Interviewer: The target is a bacterial response regulator: MAEAKPRVLVVDDDPDLLDLVQRSLSAYGFDVQTHTSALGVSNIVRASEPDFVLIDVNFPALKGDKVVGLARQYAPPGTRFILYSASDEAKLRSLAIASGADGYISKSVQGAELAQKLNAMRLKPRPASPNRNPSPVES

The starting binder is a nanobody: EVQLVESGGGLVQPGGSLTLSCAASGFTLSDDDMAWYRQAPGKKRELVAFIDTGGSTAYMDSVKGRFTISRDNAKNSVYLQMNSLRAEDTAVYYCAADRKREGLISWGQGTLVTVSS

The two are predicted to dock like this:
């Protein structure tokens, strides 16, 4: 049986980036949806049930732990929230941990390499509830 | 299955010592930056100690000189030696792996350290 395309939501306020990522991931077999605002992410996640959410951290008004935490409540258990940013690695790691994201990827990772990372994540089942990232701290 | 399992937590008197261990399975930690985090009830989770793949370390200010992070890649393990423990060190301690090749951060379930007279 043909498998459904993996679904990716990309959240970034840069429309040129969204267009580039959408074209490249679509070419590698992903079903890509884009969104330009931190507002409304929970509604999109509930409606589309993506396998991945790639979300920028340089987003105006983004409270990383709040947006990821709120959107996760409406996502299927297997959805992975990944910060996708140009920020340096130490800052990006710190923010991924603070936000409760499942991981992070640098925006220097694009095209085939990005698709390969997402495919590798998809083939590795998310651990059952007890081993997932601890709840975000209150701010 | 990818797991990090912490051990070595417990009850200790102020001024005492504990060694925390973190054993990895389902992946080889030699390619990953490793860290210990801690979280007390009602407080933010905070980085305690960090060690990169080359063995370079960093510590939060309040534990410098008292805590030492180390890794043993042959045993697929990371350790936190905690000396001169204080009541403020009471927390659940979590081992974390920054699995950069996979784009994921993996966490253990935590081990409780209580420092109490």
């Amino acid at each position: 049986m043909a498998e459904a395309k993996p679904r990716v939501l990309v959240v970034d306020d840069d429309p040129d980036l969204l267009d580039l990522v959408q074209r490249s991931l679509s070419a590698y077999g992903f079903d890509v949806q884009t969104h330009t605002s931190a507002l409304g992410v929970s509604n999109i996640v509930r409606a589309s049930e993506p396998d991945f959410v790639l979300i920028d951290v340089n987003f105006p008004a983004l409270k990383g732990d709040k947006v990821v935490g709120l959107a996760r409540q409406y996502a299927p258990p297997g959805t992975r929230f990944i910060l996708y940013s140009a920020s340096d690695e130490a800052k990006l790691r710190s923010l991924a941990i603070a936000s409760g994201a499942d991981g992070y990827i640098s925006k220097s990772v694009q095209g085939a390499e990005l698709a390969q990372k997402l495919n590798a994540m998809r083939l590795k089942p998310r651990p059952a509830s007890p081993n997932r990232n601890p709840s975000p701290v209150e701010s | 299955e990818v797991q990090l399992v912490e051990s070595g937590g417990g009850l200790v008197q102020p001024g005492g010592s504990l060694t925390l261990s973190c054993a990895a399975s389902g992946f080889t930690l030699s390619d990953d930056d490793m860290a210990w985090y801690r979280q007390a009830p009602g407080k933010k989770r905070e980085l305690v100690a960090f060690i990169d793949t080359g063995g370079s370390t960093a510590y939060m200010d309040s534990v410098k000189g008292r805590f030492t992070i180390s890794r043993d890649n042959a045993k697929n393990s990371v350790y936190l030696q905690m000396n001169s423990l204080r009541a403020e060190d009471t927390a659940v301690y979590y081992c974390a792996a920054d699995r950069k090749r996979e784009g994921l951060i993996s966490w253990g379930q935590g081990t409780l350290v209580t420092v109490s007279s």

Where do they meet?

Designer: The binder's CDR3 loop makes backbone hydrogen bonds with target D102 and Y104, along a loop and strand. On the neighboring helices, target I97 and M121 offer nonpolar surface, while E89, R93 and K117 offer polar partners. All structures and outcomes here are computed predictions, plausible but not verified by measurement. Numbering is sequential along each chain, not by an antibody scheme.

Interviewer: Is the variant with D98I, K100H and L104Y a stronger or weaker binder than the starting parent sequence?

Designer: Neither; it is predicted to bind about equally, so the parent stays. In a different pose, binder positions 98 and 100 lose their salt bridges to target R93 and E89. The isoleucine rests against target R93 and I97, and the tyrosine hydrogen-bonds to target K124, which may compensate.

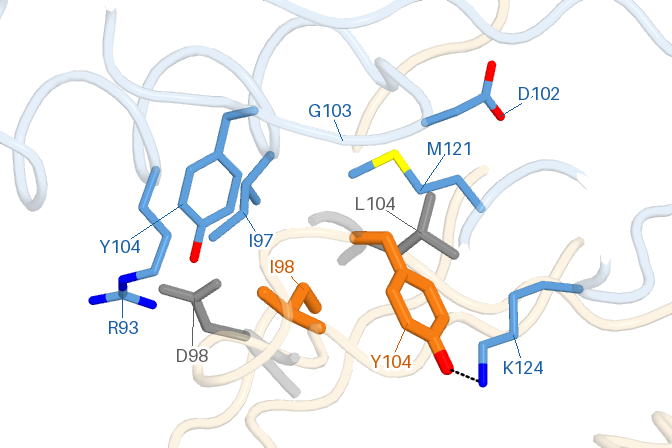
L104Y and D98I beside target R93, I97, M121 and K124, with old side chains gray, new ones orange and target residues blue. Dashes in these pictures mark polar contacts in a single prediction; the description keeps to bonds found in a majority of the models.

Interviewer: Would K100A, R101Q and L104V make the binder better?

Designer: Probably not; it looks worse in the prediction. Alanine cannot keep the salt bridge to target E89, and valine has less reach toward target M121. No reliable pose emerges, so these explanations are inferences.

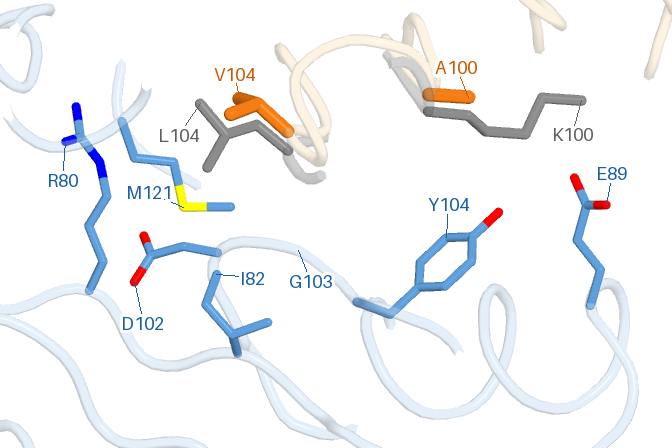
L104V and K100A laid onto the parent's pose, near target E89, D102 and M121.

Interviewer: Are A58K, E102L and L104K together neutral for binding?

Designer: No, they are predicted to be detrimental. Binder E102 gives up its salt bridge to target K124, and a charge replaces the leucine lying against target M121. Either could hurt, though the new contacts are uncertain.

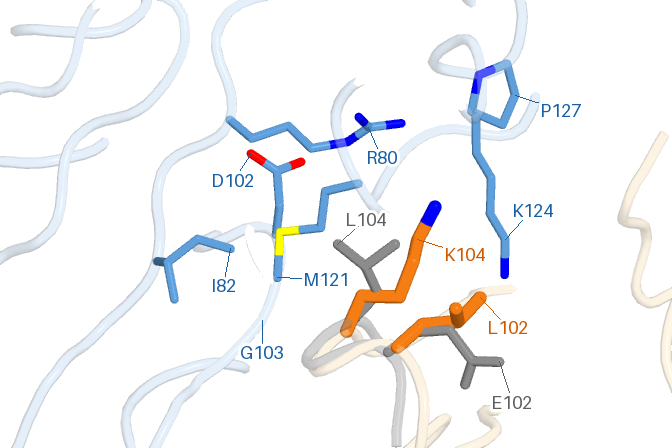
L104K and E102L laid onto the parent's pose, near target M121 and K124.

Interviewer: Can D98N, K100T and G103R be regarded as beneficial?

Designer: No, the prediction is weaker binding. The binder loses two charges that pair with target R93 and E89, and arginine may crowd the backbone pairing with target Y104. Without a dependable pose, that remains conjecture.

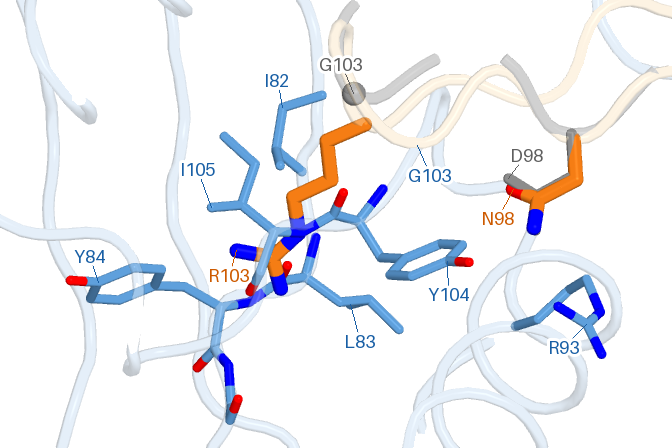
D98N and G103R laid onto the parent's pose, near target R93 and Y104.

Interviewer: Do F50L, K100F and G103A give a stronger binder or a weaker one?

Designer: A weaker one is predicted, with no clear placement. In the parent, binder F50 leans on target R93 and binder K100 pairs with target E89. Removing that ring and that charge may both cost something.

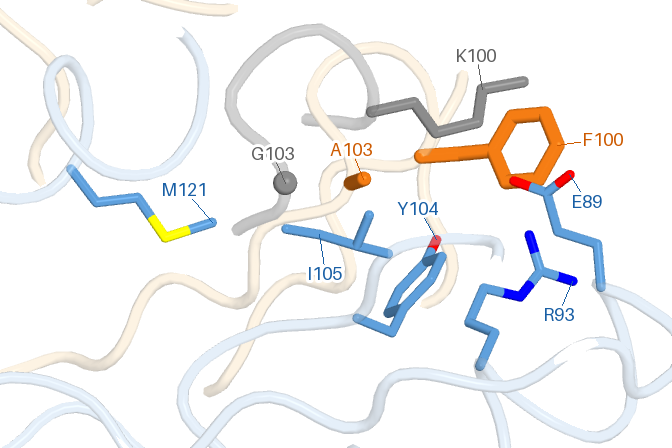
G103A and K100F beside target E89, R93 and Y104.

Interviewer: Would T53I, K100R and R101E improve it?

Designer: Probably not; computed binding is worse. Arginine keeps the charge facing target E89, binder R101's bond to target K117 involves backbone, and binder T53 has no stable contact. The old contacts don't explain the loss, and the new ones are unresolved.

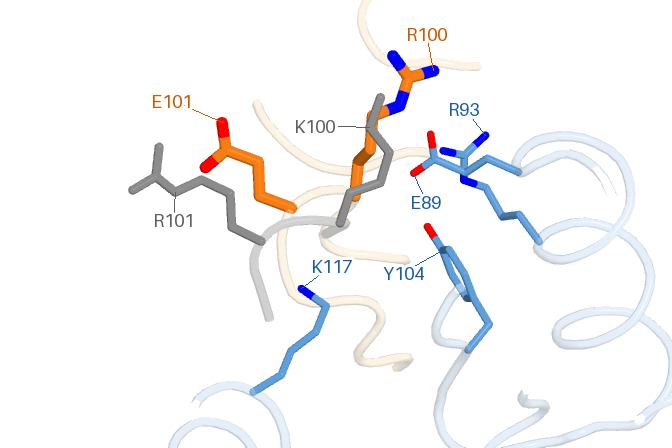
K100R and R101E beside target E89, R93 and K117.

Interviewer: Is combining D33Q, F50Q and I105W neutral?

Designer: No, it is expected to be detrimental. Binder D33 and F50 both engage target R93, while binder I105 sits against target I97 and Y104. Tryptophan may be too bulky there, but the variant has no trustworthy pose to show it.

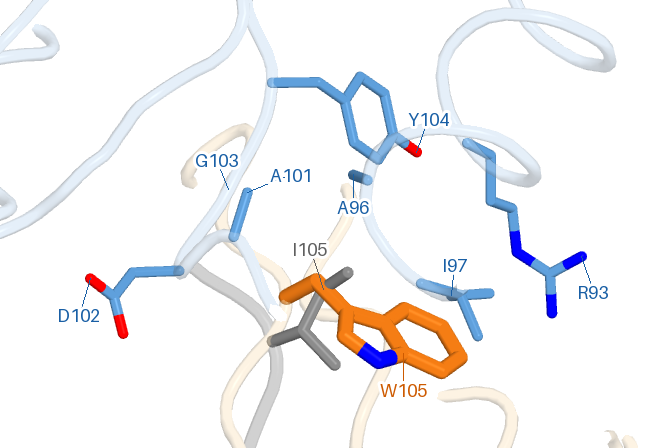
I105W beside target A96, I97 and Y104.

Interviewer: Can E102V, L104Q and I105H be considered helpful?

Designer: No, they are predicted to harm binding. Polar side chains replace those covering target M121 and I97, and the charge pairing with target K124 goes. Poorer nonpolar packing is plausible, although the geometry is unsettled.

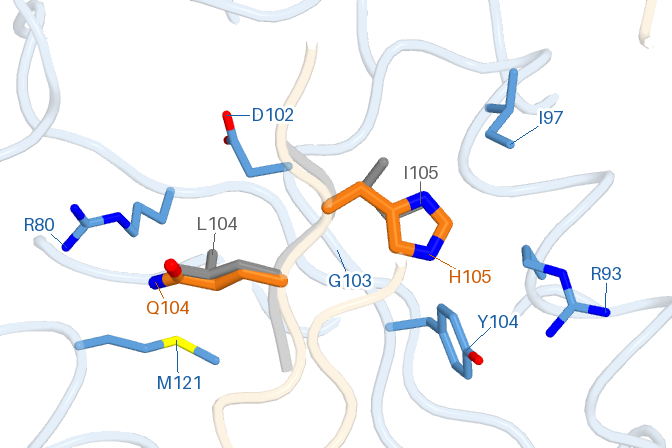
I105H and L104Q laid onto the parent's pose, near target I97, Y104 and M121.

Interviewer: Which describes the K100R, E102L and L104K variant, stronger or weaker?

Designer: Weaker, by prediction, and its placement is uncertain. Again lysine replaces the leucine against target M121 while the acid facing target K124 disappears. A positive charge may suit neither that methionine nor that lysine.

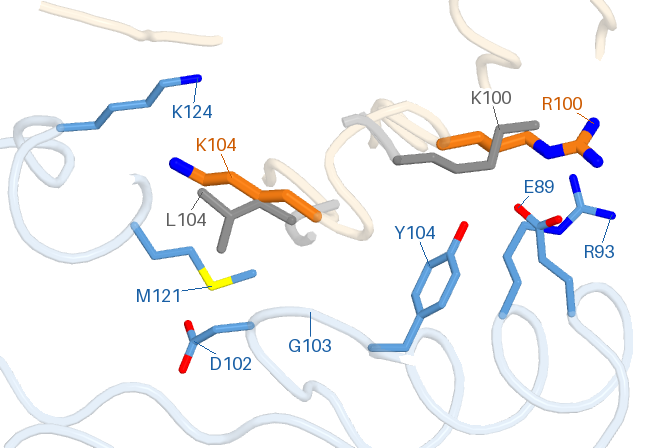
K100R and L104K beside target E89, M121 and K124.

Interviewer: Would D98E, E102D and L104D make it better?

Designer: Probably not; the modelled variant looks worse and finds no convincing pose. The acids serving target R93 and K124 change length, and aspartate is presumably a poor substitute for leucine against target M121 and the acidic target D102.

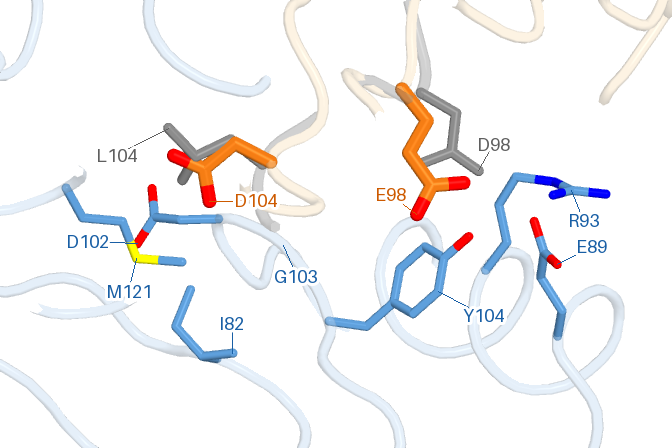
D98E and L104D laid onto the parent's pose, near target R93, D102 and M121.

Interviewer: Are L29I, G103N and L104M neutral as far as binding goes?

Designer: No, they are predicted to be beneficial, and this variant becomes the parent sequence. Binder N103 keeps glycine's backbone bond to target Y104, nestles against that residue, and adds hydrogen bonds to target E89 and K117. An amide both donates and accepts, which suits those opposite charges. Binder M104 lies along target M121 and K124, while binder I29 has no lasting contact. The pose shifts, and binder D33 and F50 release target R93. The asparagine is a plausible contributor, but it isn't isolated.

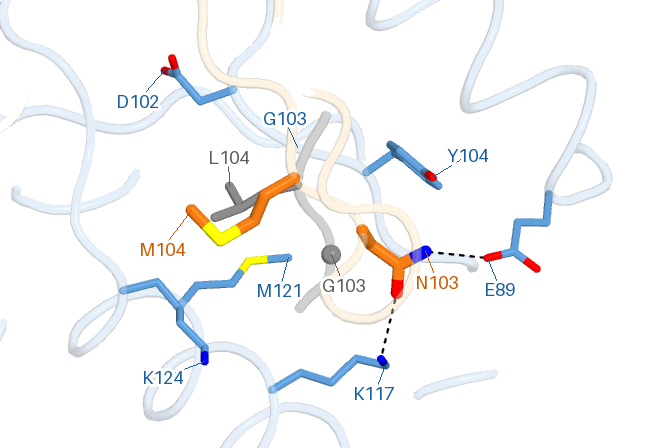
G103N and L104M beside target E89, Y104, K117 and M121.

Interviewer: Can E102L, N103G and M104L be regarded as beneficial?

Designer: No, predicted binding is far worse, with no reliable pose. Glycine cannot supply the side-chain bonds to target E89 and K117, and the binder also loses the acid and methionine that meet target K124.

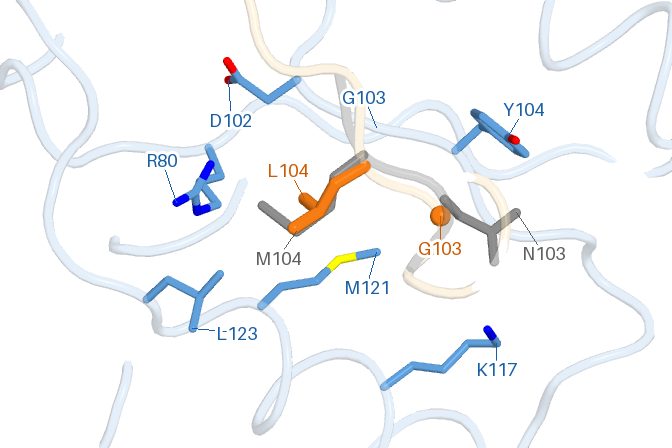
N103G and M104L beside target Y104, K117 and M121.

Interviewer: Is the variant with A58K and E102L stronger or weaker?

Designer: Stronger in the prediction, so both changes carry forward. The contacts don't explain why. Binder K58 makes no steady contact, and in a shifted pose binder L102 only grazes target M121, with the salt bridge to target K124 gone. That bridge appears dispensable here.

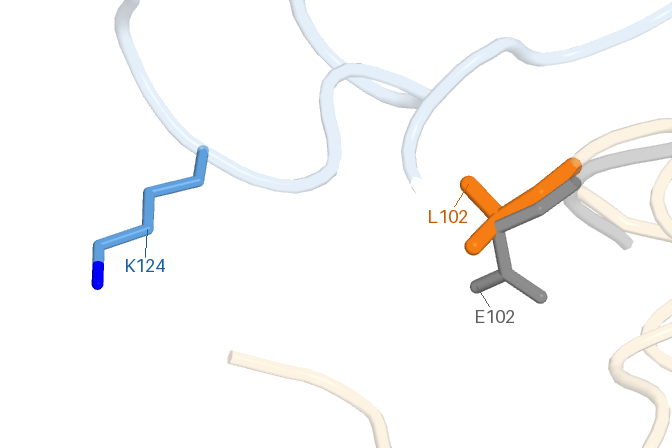
E102L beside target K124.

Interviewer: Would D98R, K100R and M104Q improve this parent?

Designer: Probably not; predicted binding is far worse. Reversing binder D98's charge could turn attraction to target R93 into repulsion, and glutamine is a more polar partner for target M121. The pose is too uncertain to confirm either idea.

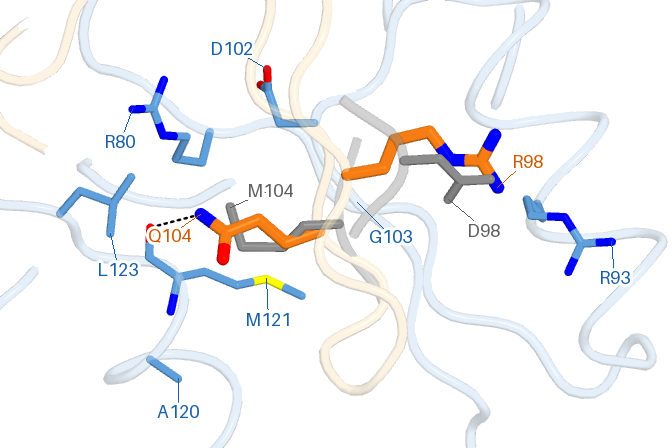
M104Q and D98R beside target R93 and M121.

Interviewer: Is D98M with N103L neutral?

Designer: No, it is predicted to be highly detrimental. Binder M98 touches target I97 but forfeits the salt bridge to target R93. Binder L103 keeps the backbone bond and packing with target Y104, yet loses the hydrogen bonds to target E89 and K117. As the pose shifts, binder Y37 and W107 stop packing against target I97. Nonpolar bulk seems a poor trade for these polar contacts together.

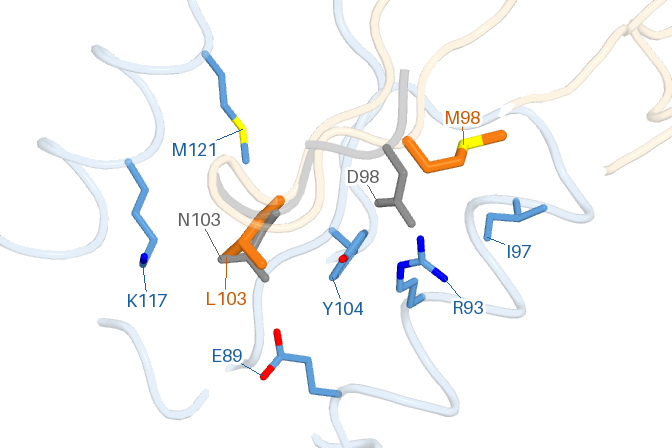
N103L and D98M beside target E89, R93, I97 and K117.

Interviewer: Can K100R, N103G and M104L be counted as helpful?

Designer: No, computed binding is far weaker. Binder L104 still meets target M121, and binder R100 sits near the like-charged target R93. Glycine retains the backbone bond to target Y104 but none of asparagine's other contacts, which suggests that side chain matters.

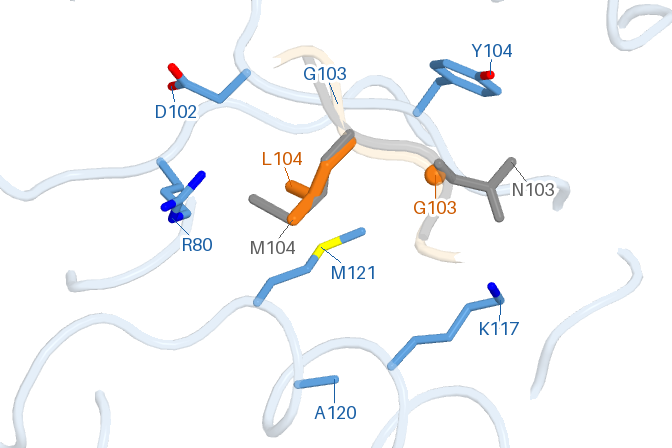
N103G and M104L beside target Y104, K117 and M121.

Interviewer: Do D98G, K100Q and N103S make it stronger or weaker?

Designer: Far weaker, by prediction, with no settled pose. Glycine removes the salt bridge to target R93, and serine may be too short to link target E89 and K117. Binder K100 only brushes the target in this parent.

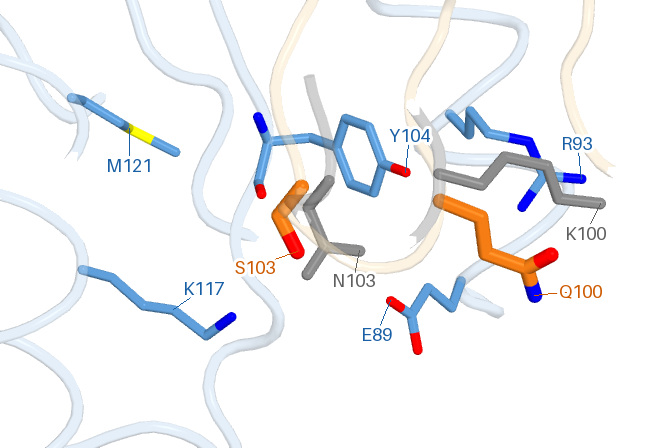
N103S and K100Q beside target E89, R93 and K117.

Interviewer: Would D31T, D32L and K100R make the binder better?

Designer: Probably, yes; predicted binding improves, and all three are kept. Binder R100 now lies against target R93 despite their like charges, as the flat ends of arginines can. Binder R45 gains a backbone hydrogen bond with target A98. Binder T31 and L32 make no stable contact but could act indirectly. K100R also appears in several poorer variants, so it cannot take the credit alone.

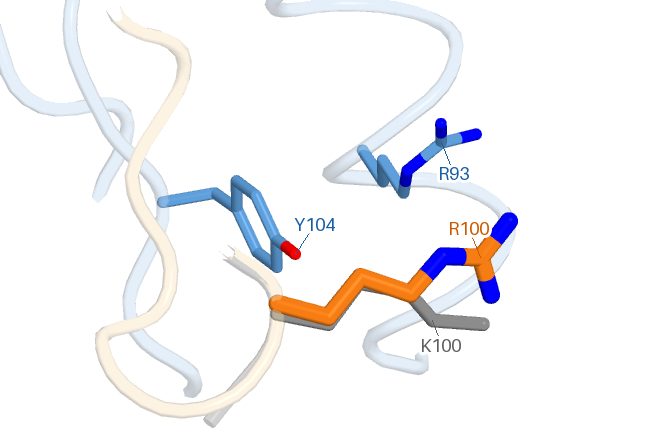
K100R beside target R93 and Y104.

Interviewer: Which design comes out best overall?

Designer: The one carrying L29I, D31T, D32L, A58K, K100R, E102L, G103N and L104M. It is predicted to bind far better than the start, with moderate confidence in its interface: EVQLVESGGGLVQPGGSLTLSCAASGFTISTLDMAWYRQAPGKKRELVAFIDTGGSTKYMDSVKGRFTISRDNAKNSVYLQMNSLRAEDTAVYYCAADRRRLNMISWGQGTLVTVSS

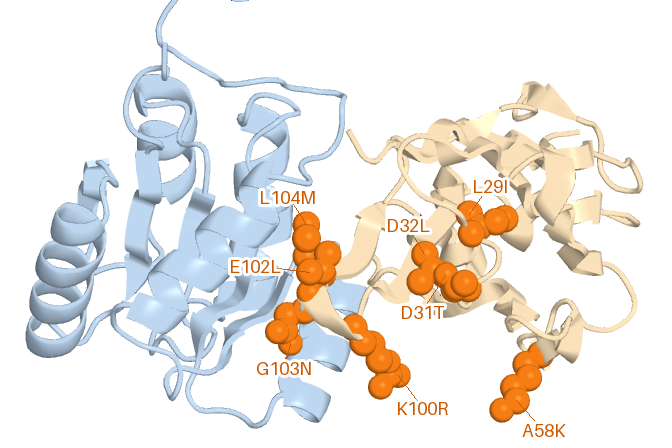
The final complex, with the target pale blue, the binder pale orange and side chains that differ from the start as orange spheres.

Interviewer: What does this target want from a binder?

Designer: The predictions favor a CDR3 whose backbone pairs with target Y104 and D102 through binder positions 103 and 105. They favor asparagine at binder 103 to link target E89 and K117, and an uncharged, largely nonpolar side chain at binder 104, such as methionine, against target M121. Binder I105, Y37 and W107 supply nonpolar cover for target I97. Binder D98 suits target R93, although one variant holds level without it, and arginine at binder 100 fits alongside in the final context.

They disfavor variants that put a charge or glutamine at binder 104, put tryptophan or histidine at binder 105, or replace binder N103. Because every variant combines changes, these preferences are inferred from patterns across them.